Design review of a minibinder against a protein adenylyltransferase

The binder covers the exposed face of a target helix, where leucine, isoleucine and alanine side chains form a greasy strip bordered by charged residues. The site extends onto a neighboring strand and a nearby helical aspartate. The binder has 91 residues and meets this surface mainly through its second and fourth helices. All structures here are computed, and every verdict on binding is a prediction drawn from the modeled interface, not a measurement.

Target sequence: MYKIDESDKKTIDLPKEKIAEFCKRNHIRKLSLFGSVLHGDFRPDSDIDLLVEFDPDHIPGLIRLAGMEIELSEILGRKVDLRTPQDLSSYFRKEVLNSAEEQYVEG

Starting binder: MLKEYEKLKKKFLELFEEVKKEKNIKIDEESIKFYFKLFKEMFYDADYFEFDDDILKRLLKVMIKFPVNDYPKARREAKKLLRKILLKKRQ

In silico complex, binder last:
Amino acid sequence: MYKIDESDKKTIDLPKEKIAEFCKRNHIRKLSLFGSVLHGDFRPDSDIDLLVEFDPDHIPGLIRLAGMEIELSEILGRKVDLRTPQDLSSYFRKEVLNSAEEQYVEG
Amino acid sequence: MLKEYEKLKKKFLELFEEVKKEKNIKIDEESIKFYFKLFKEMFYDADYFEFDDDILKRLLKVMIKFPVNDYPKARREAKKLLRKILLKKRQ
């Protein structure tokens, strides 16, 4: 179960250990928050947008990616939208990568 | 590996021709290559034989709604449909 911080800011506090275990198991090098969760327009029913960067030697297909999305949604208790850098528009890719908030980094 | 690629390509072309007839549409050769690329990505590390032809055609029908220059959107909508299919299989 996931909860919102009681501060005046709406923040998401993700379970670090469960995320790290998920990322290691799925060959994820970096997992970051981006989108509405980082801005003041995030709502209790909003999807969680996560930017995922995989080990280049273990790039999953779309079916496996959808399965990861389902599993991570169960871990976080809210619908997750997993996007890779390839899924980002080339016009916004660099800006999103630079502004995303890291939740897990291999290493 | 090459034999698996040729089996996948044959399955794609078979289903794609069925979809073209059902939708009564013309699709140029560059678009066909694009949709095959996306179809391949679905089954990278997965076996297409685990899905029946009706499901595979539904995925193709989602993909062909998008022009070749909108790859991220086509990919995202295919992923949404795959999520729904996978959730149903868990029941």
């Amino acid at each position: 179960m996931y909860k919102i911080d009681e501060s005046d800011k709406k923040t998401i506090d993700l379970p670090k250990e469960k995320i790290a275990e998920f990322c290691k198991r799925n060959h994820i090098r970096k997992l970051s928050l981006f989108g509405s969760v980082l801005h003041g327009d995030f709502r209790p029913d909003s999807d969680i947008d996560l930017l995922v960067e995989f080990d280049p030697d273990h790039i999953p297909g779309l079916i496996r990616l959808a399965g990861m999305e389902i599993e991570l949604s169960e871990i976080l208790g809210r619908k997750v939208d997993l996007r890779t850098p390839q899924d980002l528009s080339s016009y916004f890719r660099k800006e999103v990568l630079n502004s995303a908030e890291e939740q897990y980094v291999e290493g | 590996m090459l034999k698996e690629y040729e089996k996948l390509k044959k399955k794609f072309l078979e289903l794609f021709e069925e979809v073209k007839k059902e939708k009564n549409i013309k699709i140029d050769e560059e678009s066909i290559k694009f949709y095959f690329k996306l179809f391949k990505e679905m089954f990278y590390d997965a076996d297409y034989f685990e899905f029946d032809d009706d499901i595979l055609k539904r995925l193709l029908k989602v993909m062909i709604k998008f022009p070749v220059n909108d790859y991220p959107k086509a990919r995202r909508e295919a992923k949404k449909l795959l999520r729904k299919i996978l959730l149903k299989k868990r029941q």

Each step makes substitutions in the binder and compares the variant with the running best, initially the starting design.

Step 1. Glu41→Asp/Lys79→Pro/Arg83→Lys. Binder Glu41 makes a backbone hydrogen bond with target Leu62, while binder Lys79 and Arg83 both form salt bridges with target Glu69. The combination is predicted to be very harmful. No reliable pose emerges. Proline is a likely culprit, since it removes a charge and disrupts helices, but its effect is not isolated.

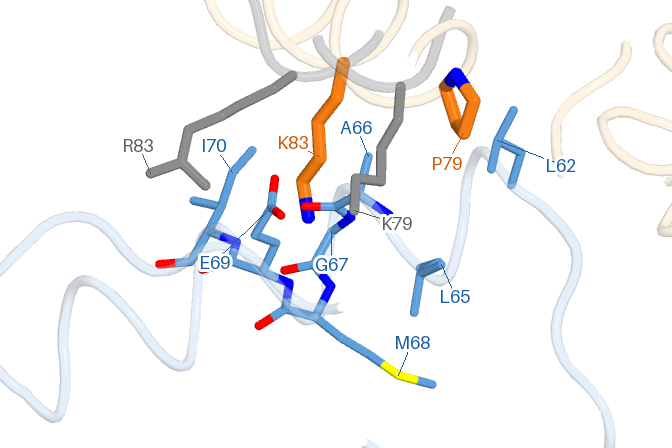
Lys79→Pro and Arg83→Lys overlaid on the earlier pose near target Leu62, Ala66 and Glu69, with old side chains gray, new ones orange and target residues blue. The close-ups each come from a single predicted structure, whose polar contacts are dashed; the text follows the consensus of the predictions, so the two can differ.

Step 2. Tyr71→Asp/Ala78→Gly/Leu82→Gln. Binder Tyr71 and Ala78 only graze target Gln86 and Leu62, respectively, while binder Leu82 rests against target Leu62 and Ile63. The predicted effect is strongly negative. The variant cannot be placed with confidence. Glutamine may suit the greasy patch poorly, and glycine may loosen the fourth helix.

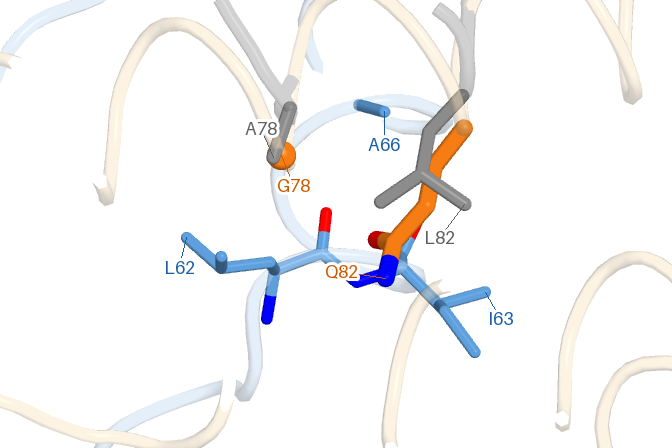
Leu82→Gln and Ala78→Gly with target Leu62, Ile63 and Ala66.

Step 3. Ala46→Met. The small alanine touches target Ile63. This substitution is predicted to be helpful, and the variant becomes the running best. Methionine keeps that contact, while binder Tyr44 reaches target Gly61 and binder Arg76 hydrogen-bonds to the backbone of target Asp87. The longer nonpolar side chain may fill the space beside Ile63 better.

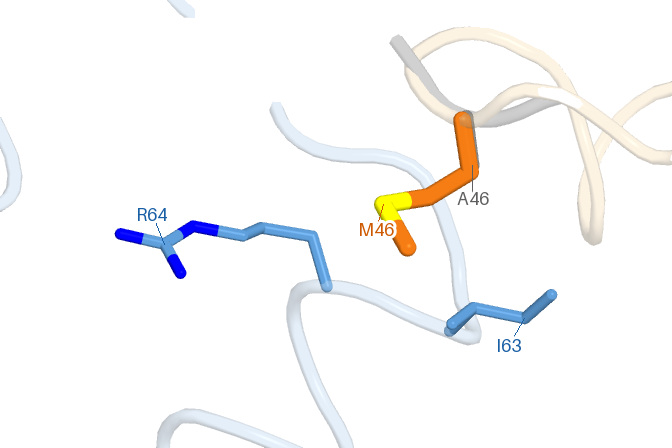
Ala46→Met with target Ile63 and Arg64.

Step 4. Leu86→Tyr. Binder Leu86 lies across target Ile63, Ala66 and Ile70. The predicted effect is negative. Tyrosine meets target Gly67 and Ile70 but leaves Ile63 and Ala66, suggesting that a long, flat ring fits this part of the helix less well than leucine.

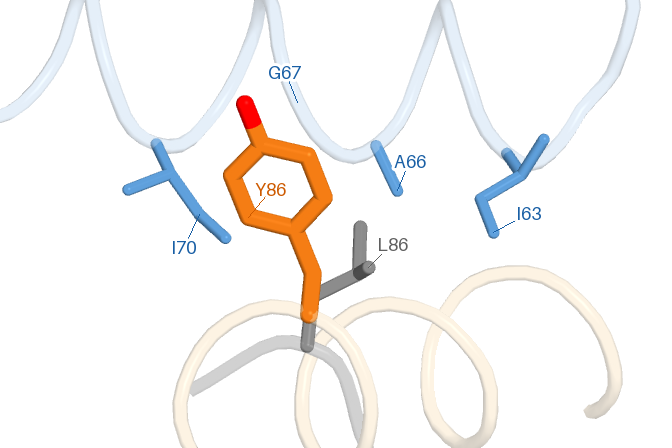
Leu86→Tyr with target Ile63, Ala66, Gly67 and Ile70.

Step 5. Met42→Ile. The methionine leans on target Leu62. The change is predicted to be harmless but brings no clear gain, so it is not kept. Isoleucine touches both Leu62 and Ile63 of the target; in this setting, either nonpolar side chain seems adequate.

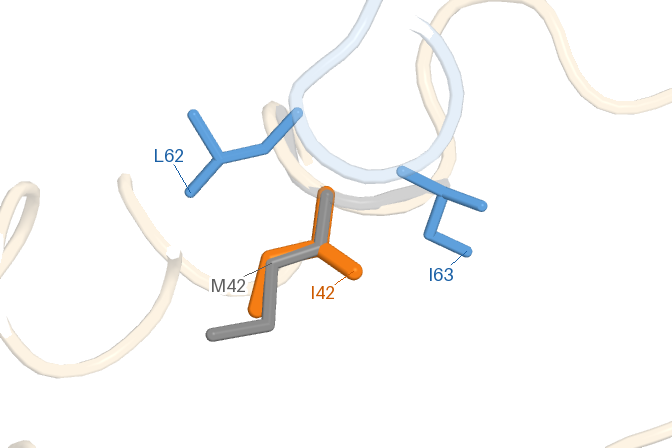
Met42→Ile with target Leu62 and Ile63.

Step 6. Lys79→Tyr. Binder Lys79 runs along target Leu65 and Ala66, forms salt bridges with Glu69 and Asp81, and hydrogen-bonds to the backbone of target Leu82. Replacing it is predicted to be very harmful. Tyrosine keeps nonpolar contact and hydrogen-bonds to Glu69, but the salt bridges and backbone bond disappear. This acidic site probably needs a positive charge.

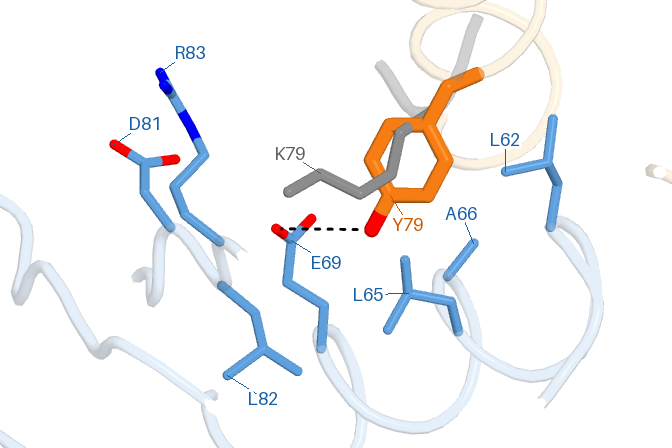
Lys79→Tyr with target Leu65, Ala66, Glu69, Asp81 and Leu82.

Step 7. Arg75→Glu. The arginine touches target Leu62, hydrogen-bonds to Thr84 and forms a salt bridge with Asp87. The predicted effect is large and negative. Glutamate still reaches Leu62 but puts a negative charge beside Asp87, likely turning attraction into repulsion. Binder Arg76 also loses its hold on Asp87.

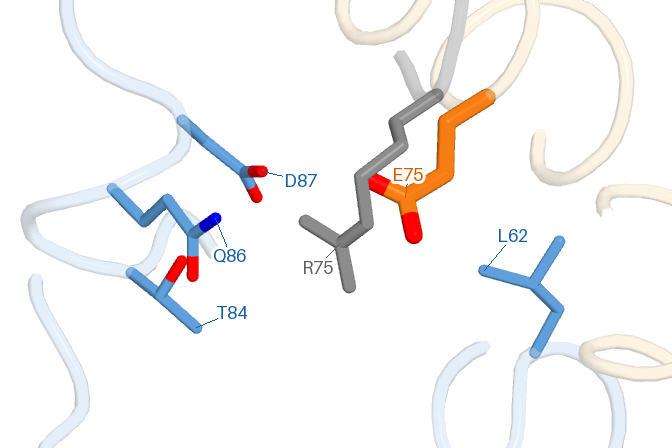
Arg75→Glu with target Leu62, Thr84 and Asp87.

Step 8. Met42→Phe/Leu82→Arg/Leu86→Trp. The original residues cover the target's greasy strip, Met42 at Leu62, Leu82 at Leu62 and Ile63, and Leu86 from Ile63 to Ile70. Together the substitutions are predicted to be very harmful. No dependable pose is found, plausibly because bulky rings and a charge crowd a close-fitting nonpolar surface.

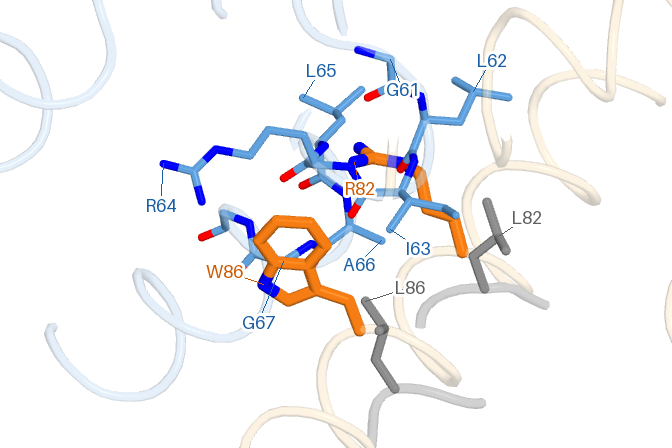
Leu86→Trp and Leu82→Arg overlaid on the earlier pose near target Leu62, Ile63, Ala66 and Gly67.

Step 9. Met42→Ile/Phe51→Leu/Pro72→Asn. Binder Met42 contacts target Leu62, Phe51 contacts target Ile63, and Pro72 brushes target Gln86 and Asp87. The predicted effect is positive, and all three are carried forward in the new running best. Ile42 spans Leu62 and Ile63, Leu51 stays on Ile63, and Asn72 hydrogen-bonds to the backbone of Asp87. Binder Asp45 also gains hydrogen bonds to the backbone of Leu62 and Ile63. The second helix may be better seated, though this step cannot credit any single substitution.

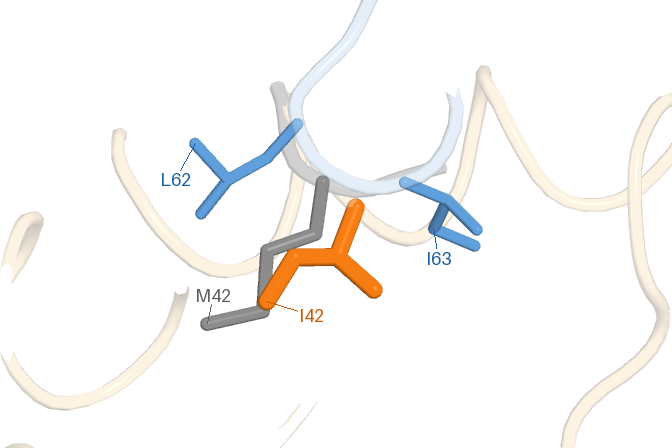
Met42→Ile with target Leu62 and Ile63.

Step 10. Asp45→Asn/Asp47→Gln/Leu51→Glu. Binder Asp45 hydrogen-bonds to the target backbone from Gly61 to Arg64, both aspartates form salt bridges with Arg64, and Leu51 touches target Ile63. The set is predicted to be harmful. Asn45 bonds to the backbone of target Ile59 instead, and Gln47 and Glu51 make no lasting contact. Aspartate suits the start of a helix, where backbone NH groups lack partners, so losing that cap and the salt bridges may explain the decline.

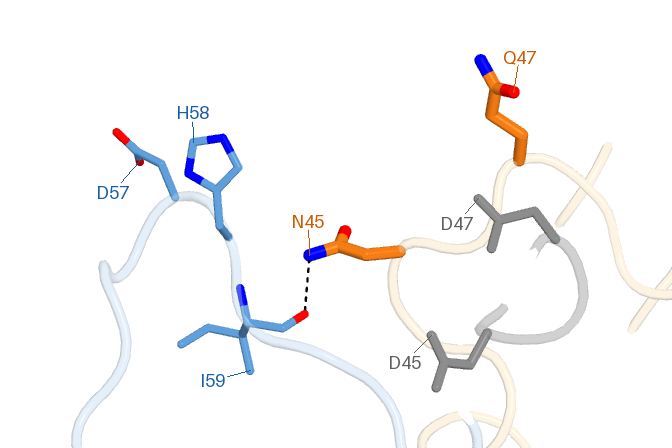
Asp45→Asn and Asp47→Gln near target Asp57, His58 and Ile59, with the old binder overlaid on the new pose.

Step 11. Asp45→Met/Leu82→Tyr/Arg90→Lys. Binder Asp45 caps the target helix, Leu82 sits against target Leu62 and Ile63, and Arg90 pairs with target Glu74. The predicted effect is strongly negative. The model gives no trustworthy pose. Methionine cannot replace the capping bonds and tyrosine may be too large, but their shares of the loss are unknown.

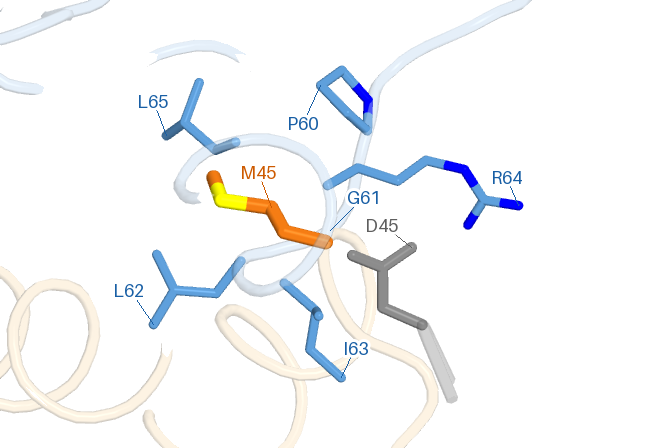
Asp45→Met overlaid on the earlier pose near target Gly61, Leu62, Ile63 and Arg64.

Step 12. Ile42→Met/Met46→Asp/Tyr71→Lys. Binder Ile42 contacts target Leu62 and Ile63, Met46 now only skims Ile63, and Tyr71 has no stable partner on the target. This combination is predicted to be very harmful. Met42 keeps the isoleucine's contacts, Asp46 and Lys71 make no steady ones, and binder Asp45 loses its bonds to target Gly61 and Leu62. A disturbed cap may contribute, as may a charge at the formerly nonpolar position 46.

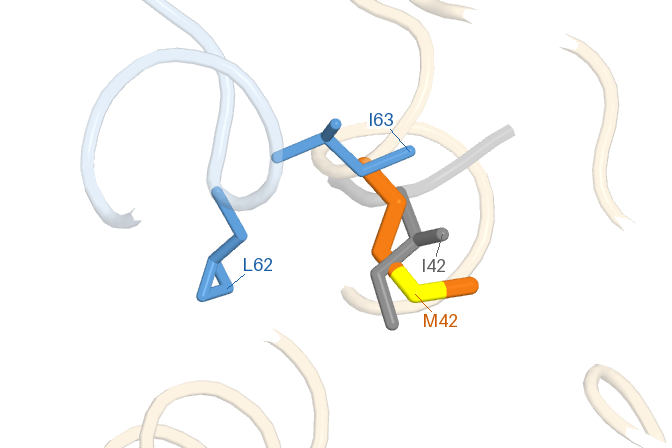
Ile42→Met with target Leu62 and Ile63.

Step 13. Leu82→Trp. The binder's leucine nestles against target Leu62 and Ile63. The predicted effect is large and negative. Tryptophan keeps only Ile63, and binder Asp45 loses its backbone bonds to both residues. The ring is probably too bulky to let the binder sit closely.

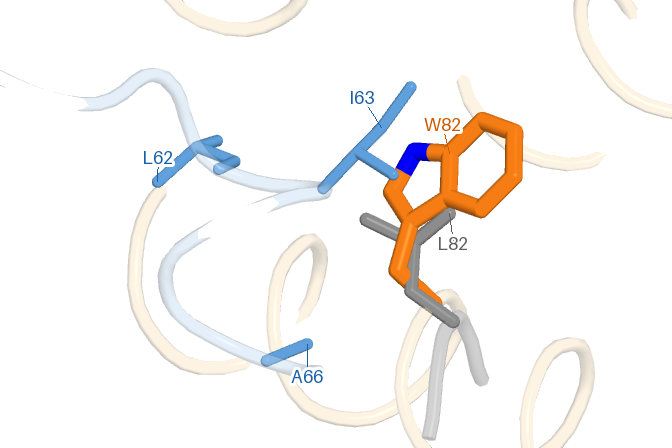
Leu82→Trp with target Leu62, Ile63 and Ala66.

Step 14. Glu41→Trp/Asp45→Ser/Leu86→Trp. Binder Glu41 bonds through its backbone to target Leu62, Asp45 caps the helix and pairs with target Arg64, and Leu86 covers target Ile63, Ala66 and Ile70. The variant is predicted to be very harmful to binding. Its placement is uncertain, so no new contacts can be assigned. The lost charge at 45 and the added bulk are both plausible causes.

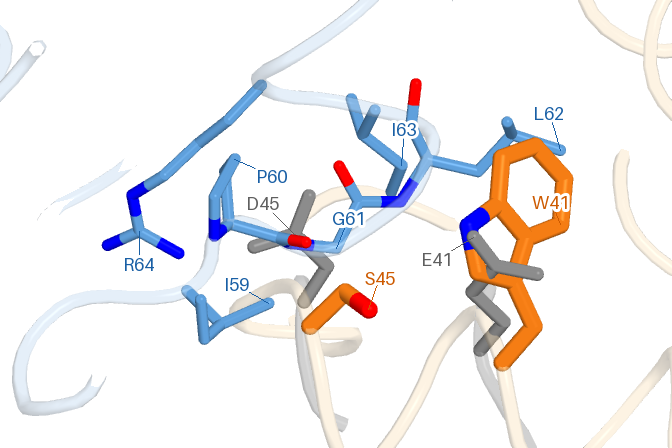
Asp45→Ser and Glu41→Trp overlaid on the earlier pose near target Gly61, Leu62, Ile63 and Arg64.

Step 15. Met46→Ser. The methionine makes only glancing contact with target Ile63. The predicted effect is negative. Serine just brushes target Arg64, binder Ile42 leaves target Leu62, and binder Asp45 lets go of target Gly61. A larger nonpolar residue at 46 may help by positioning its neighbors, which would also fit its advantage over alanine.

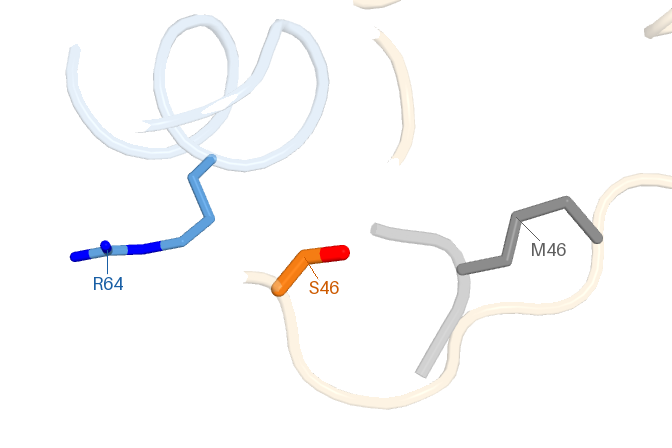
Met46→Ser near target Arg64, with the old binder overlaid on the new pose.

Step 16. Phe49→Ile/Leu51→Phe/Asn72→Pro. Binder Phe49 grazes target Ile63, Leu51 rests on it, and Asn72 bonds to the backbone of target Asp87. These substitutions are predicted to be harmful. Phe51 retains Ile63, Ile49 has no steady contact, and Pro72 cannot donate the hydrogen bond. Binder Asp45 also loses part of its cap. This is consistent with a benefit from Leu51 or Asn72, but the change at 49 clouds the comparison.

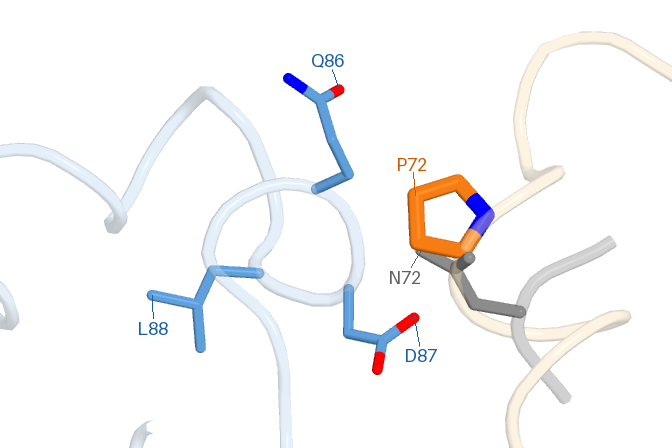
Asn72→Pro with target Gln86, Asp87 and Leu88.

Step 17. Ile42→Met. The isoleucine spans target Leu62 and Ile63. The predicted effect is negative. Methionine touches the same pair, yet binder Asp45 loses its bonds to their backbone. Since the two side chains were interchangeable in step 5, the more rigid isoleucine seems to help only alongside Leu51, Asn72 or both, perhaps by holding the cap in place.

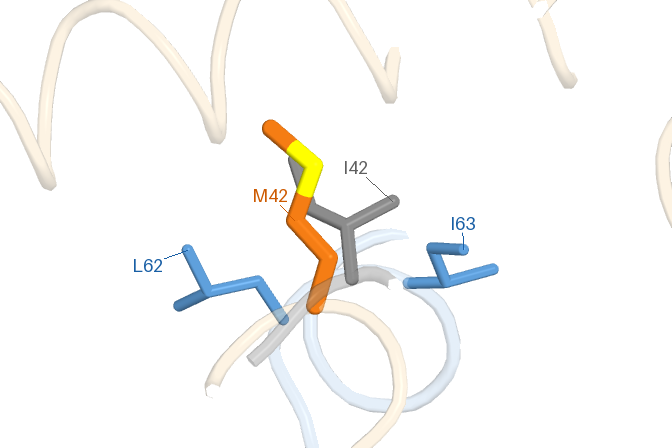
Ile42→Met with target Leu62 and Ile63.

Step 18. Asp47→Asn. The aspartate forms a salt bridge with target Arg64. The substitution is predicted to be harmful. Asparagine makes no lasting contact, and binder Asp45 slips from the backbone of target Leu62 and Ile63. Because the two side chains are so similar in shape, the charge is probably what matters.

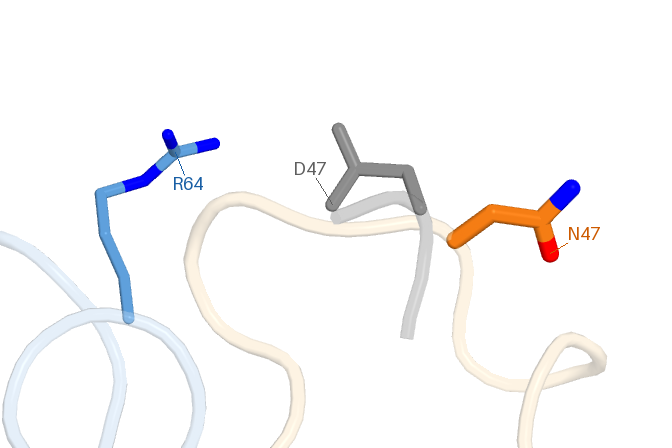
Asp47→Asn with target Arg64.

Step 19. Phe16→Leu/Ile25→Val/Ile42→Gln. Binder Phe16 and Ile25 have no regular contact with the target, while Ile42 lies on target Leu62 and Ile63. The predicted effect is strongly negative. Gln42 only grazes those residues and Gly61, and both the Glu41 backbone bond and the Asp47 salt bridge to the target vanish. A polar residue likely fits poorly here, though the other substitutions could disturb the binder's own fold.

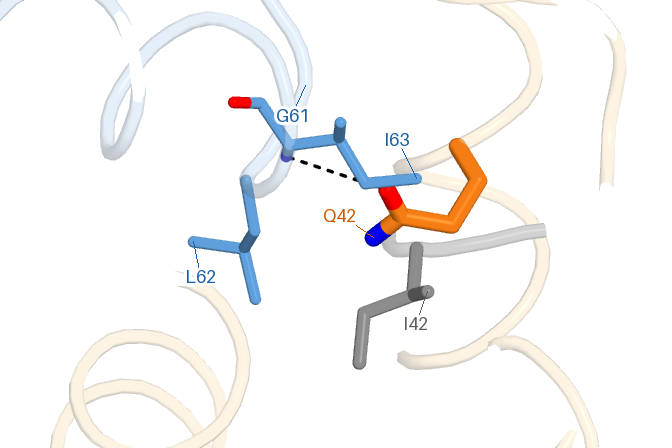
Ile42→Gln with target Gly61, Leu62 and Ile63.

The best design overall comes from step 9 and carries Met42→Ile/Ala46→Met/Phe51→Leu/Pro72→Asn. Its interface is modeled with confidence, and it is predicted to bind far better than the starting design.

Final binder: MLKEYEKLKKKFLELFEEVKKEKNIKIDEESIKFYFKLFKEIFYDMDYFELDDDILKRLLKVMIKFPVNDYNKARREAKKLLRKILLKKRQ

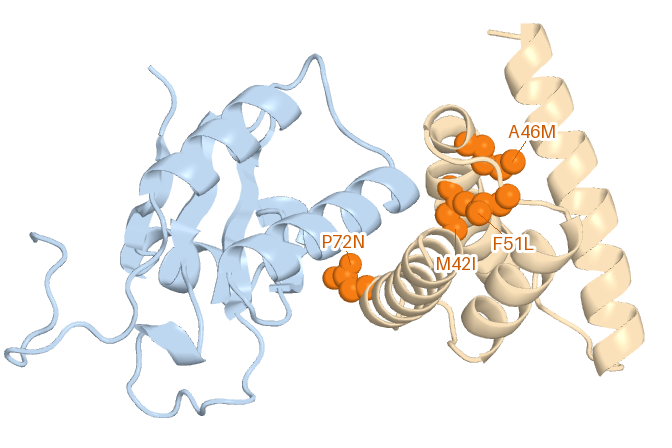
The final complex, with the target pale blue, the binder pale orange and side chains that differ from the start shown as orange spheres.

The predictions favor a binder that covers target Leu62, Ile63, Ala66 and Ile70 with medium-sized aliphatic side chains: isoleucine at binder position 42 and leucine at 82 and 86. Methionine at 46 appears to support this arrangement. Leu51 and Asn72 belong to the favored combination, although neither is tested alone.

Around that strip, the predictions favor complementary charges. Binder Lys79 pairs with target Glu69 and Asp81, Arg75 with target Asp87, and Asp47 with target Arg64, and each is supported by a single substitution. Binder Asp45 caps the target helix, and its backbone contacts erode in many weaker variants, though it too is never changed alone. The changes to avoid are large aromatic rings at 82 or 86, polar residues at 42 or 46, loss or reversal of the charges at 47, 75 and 79, and anything that pulls Asp45 away from the start of the target helix.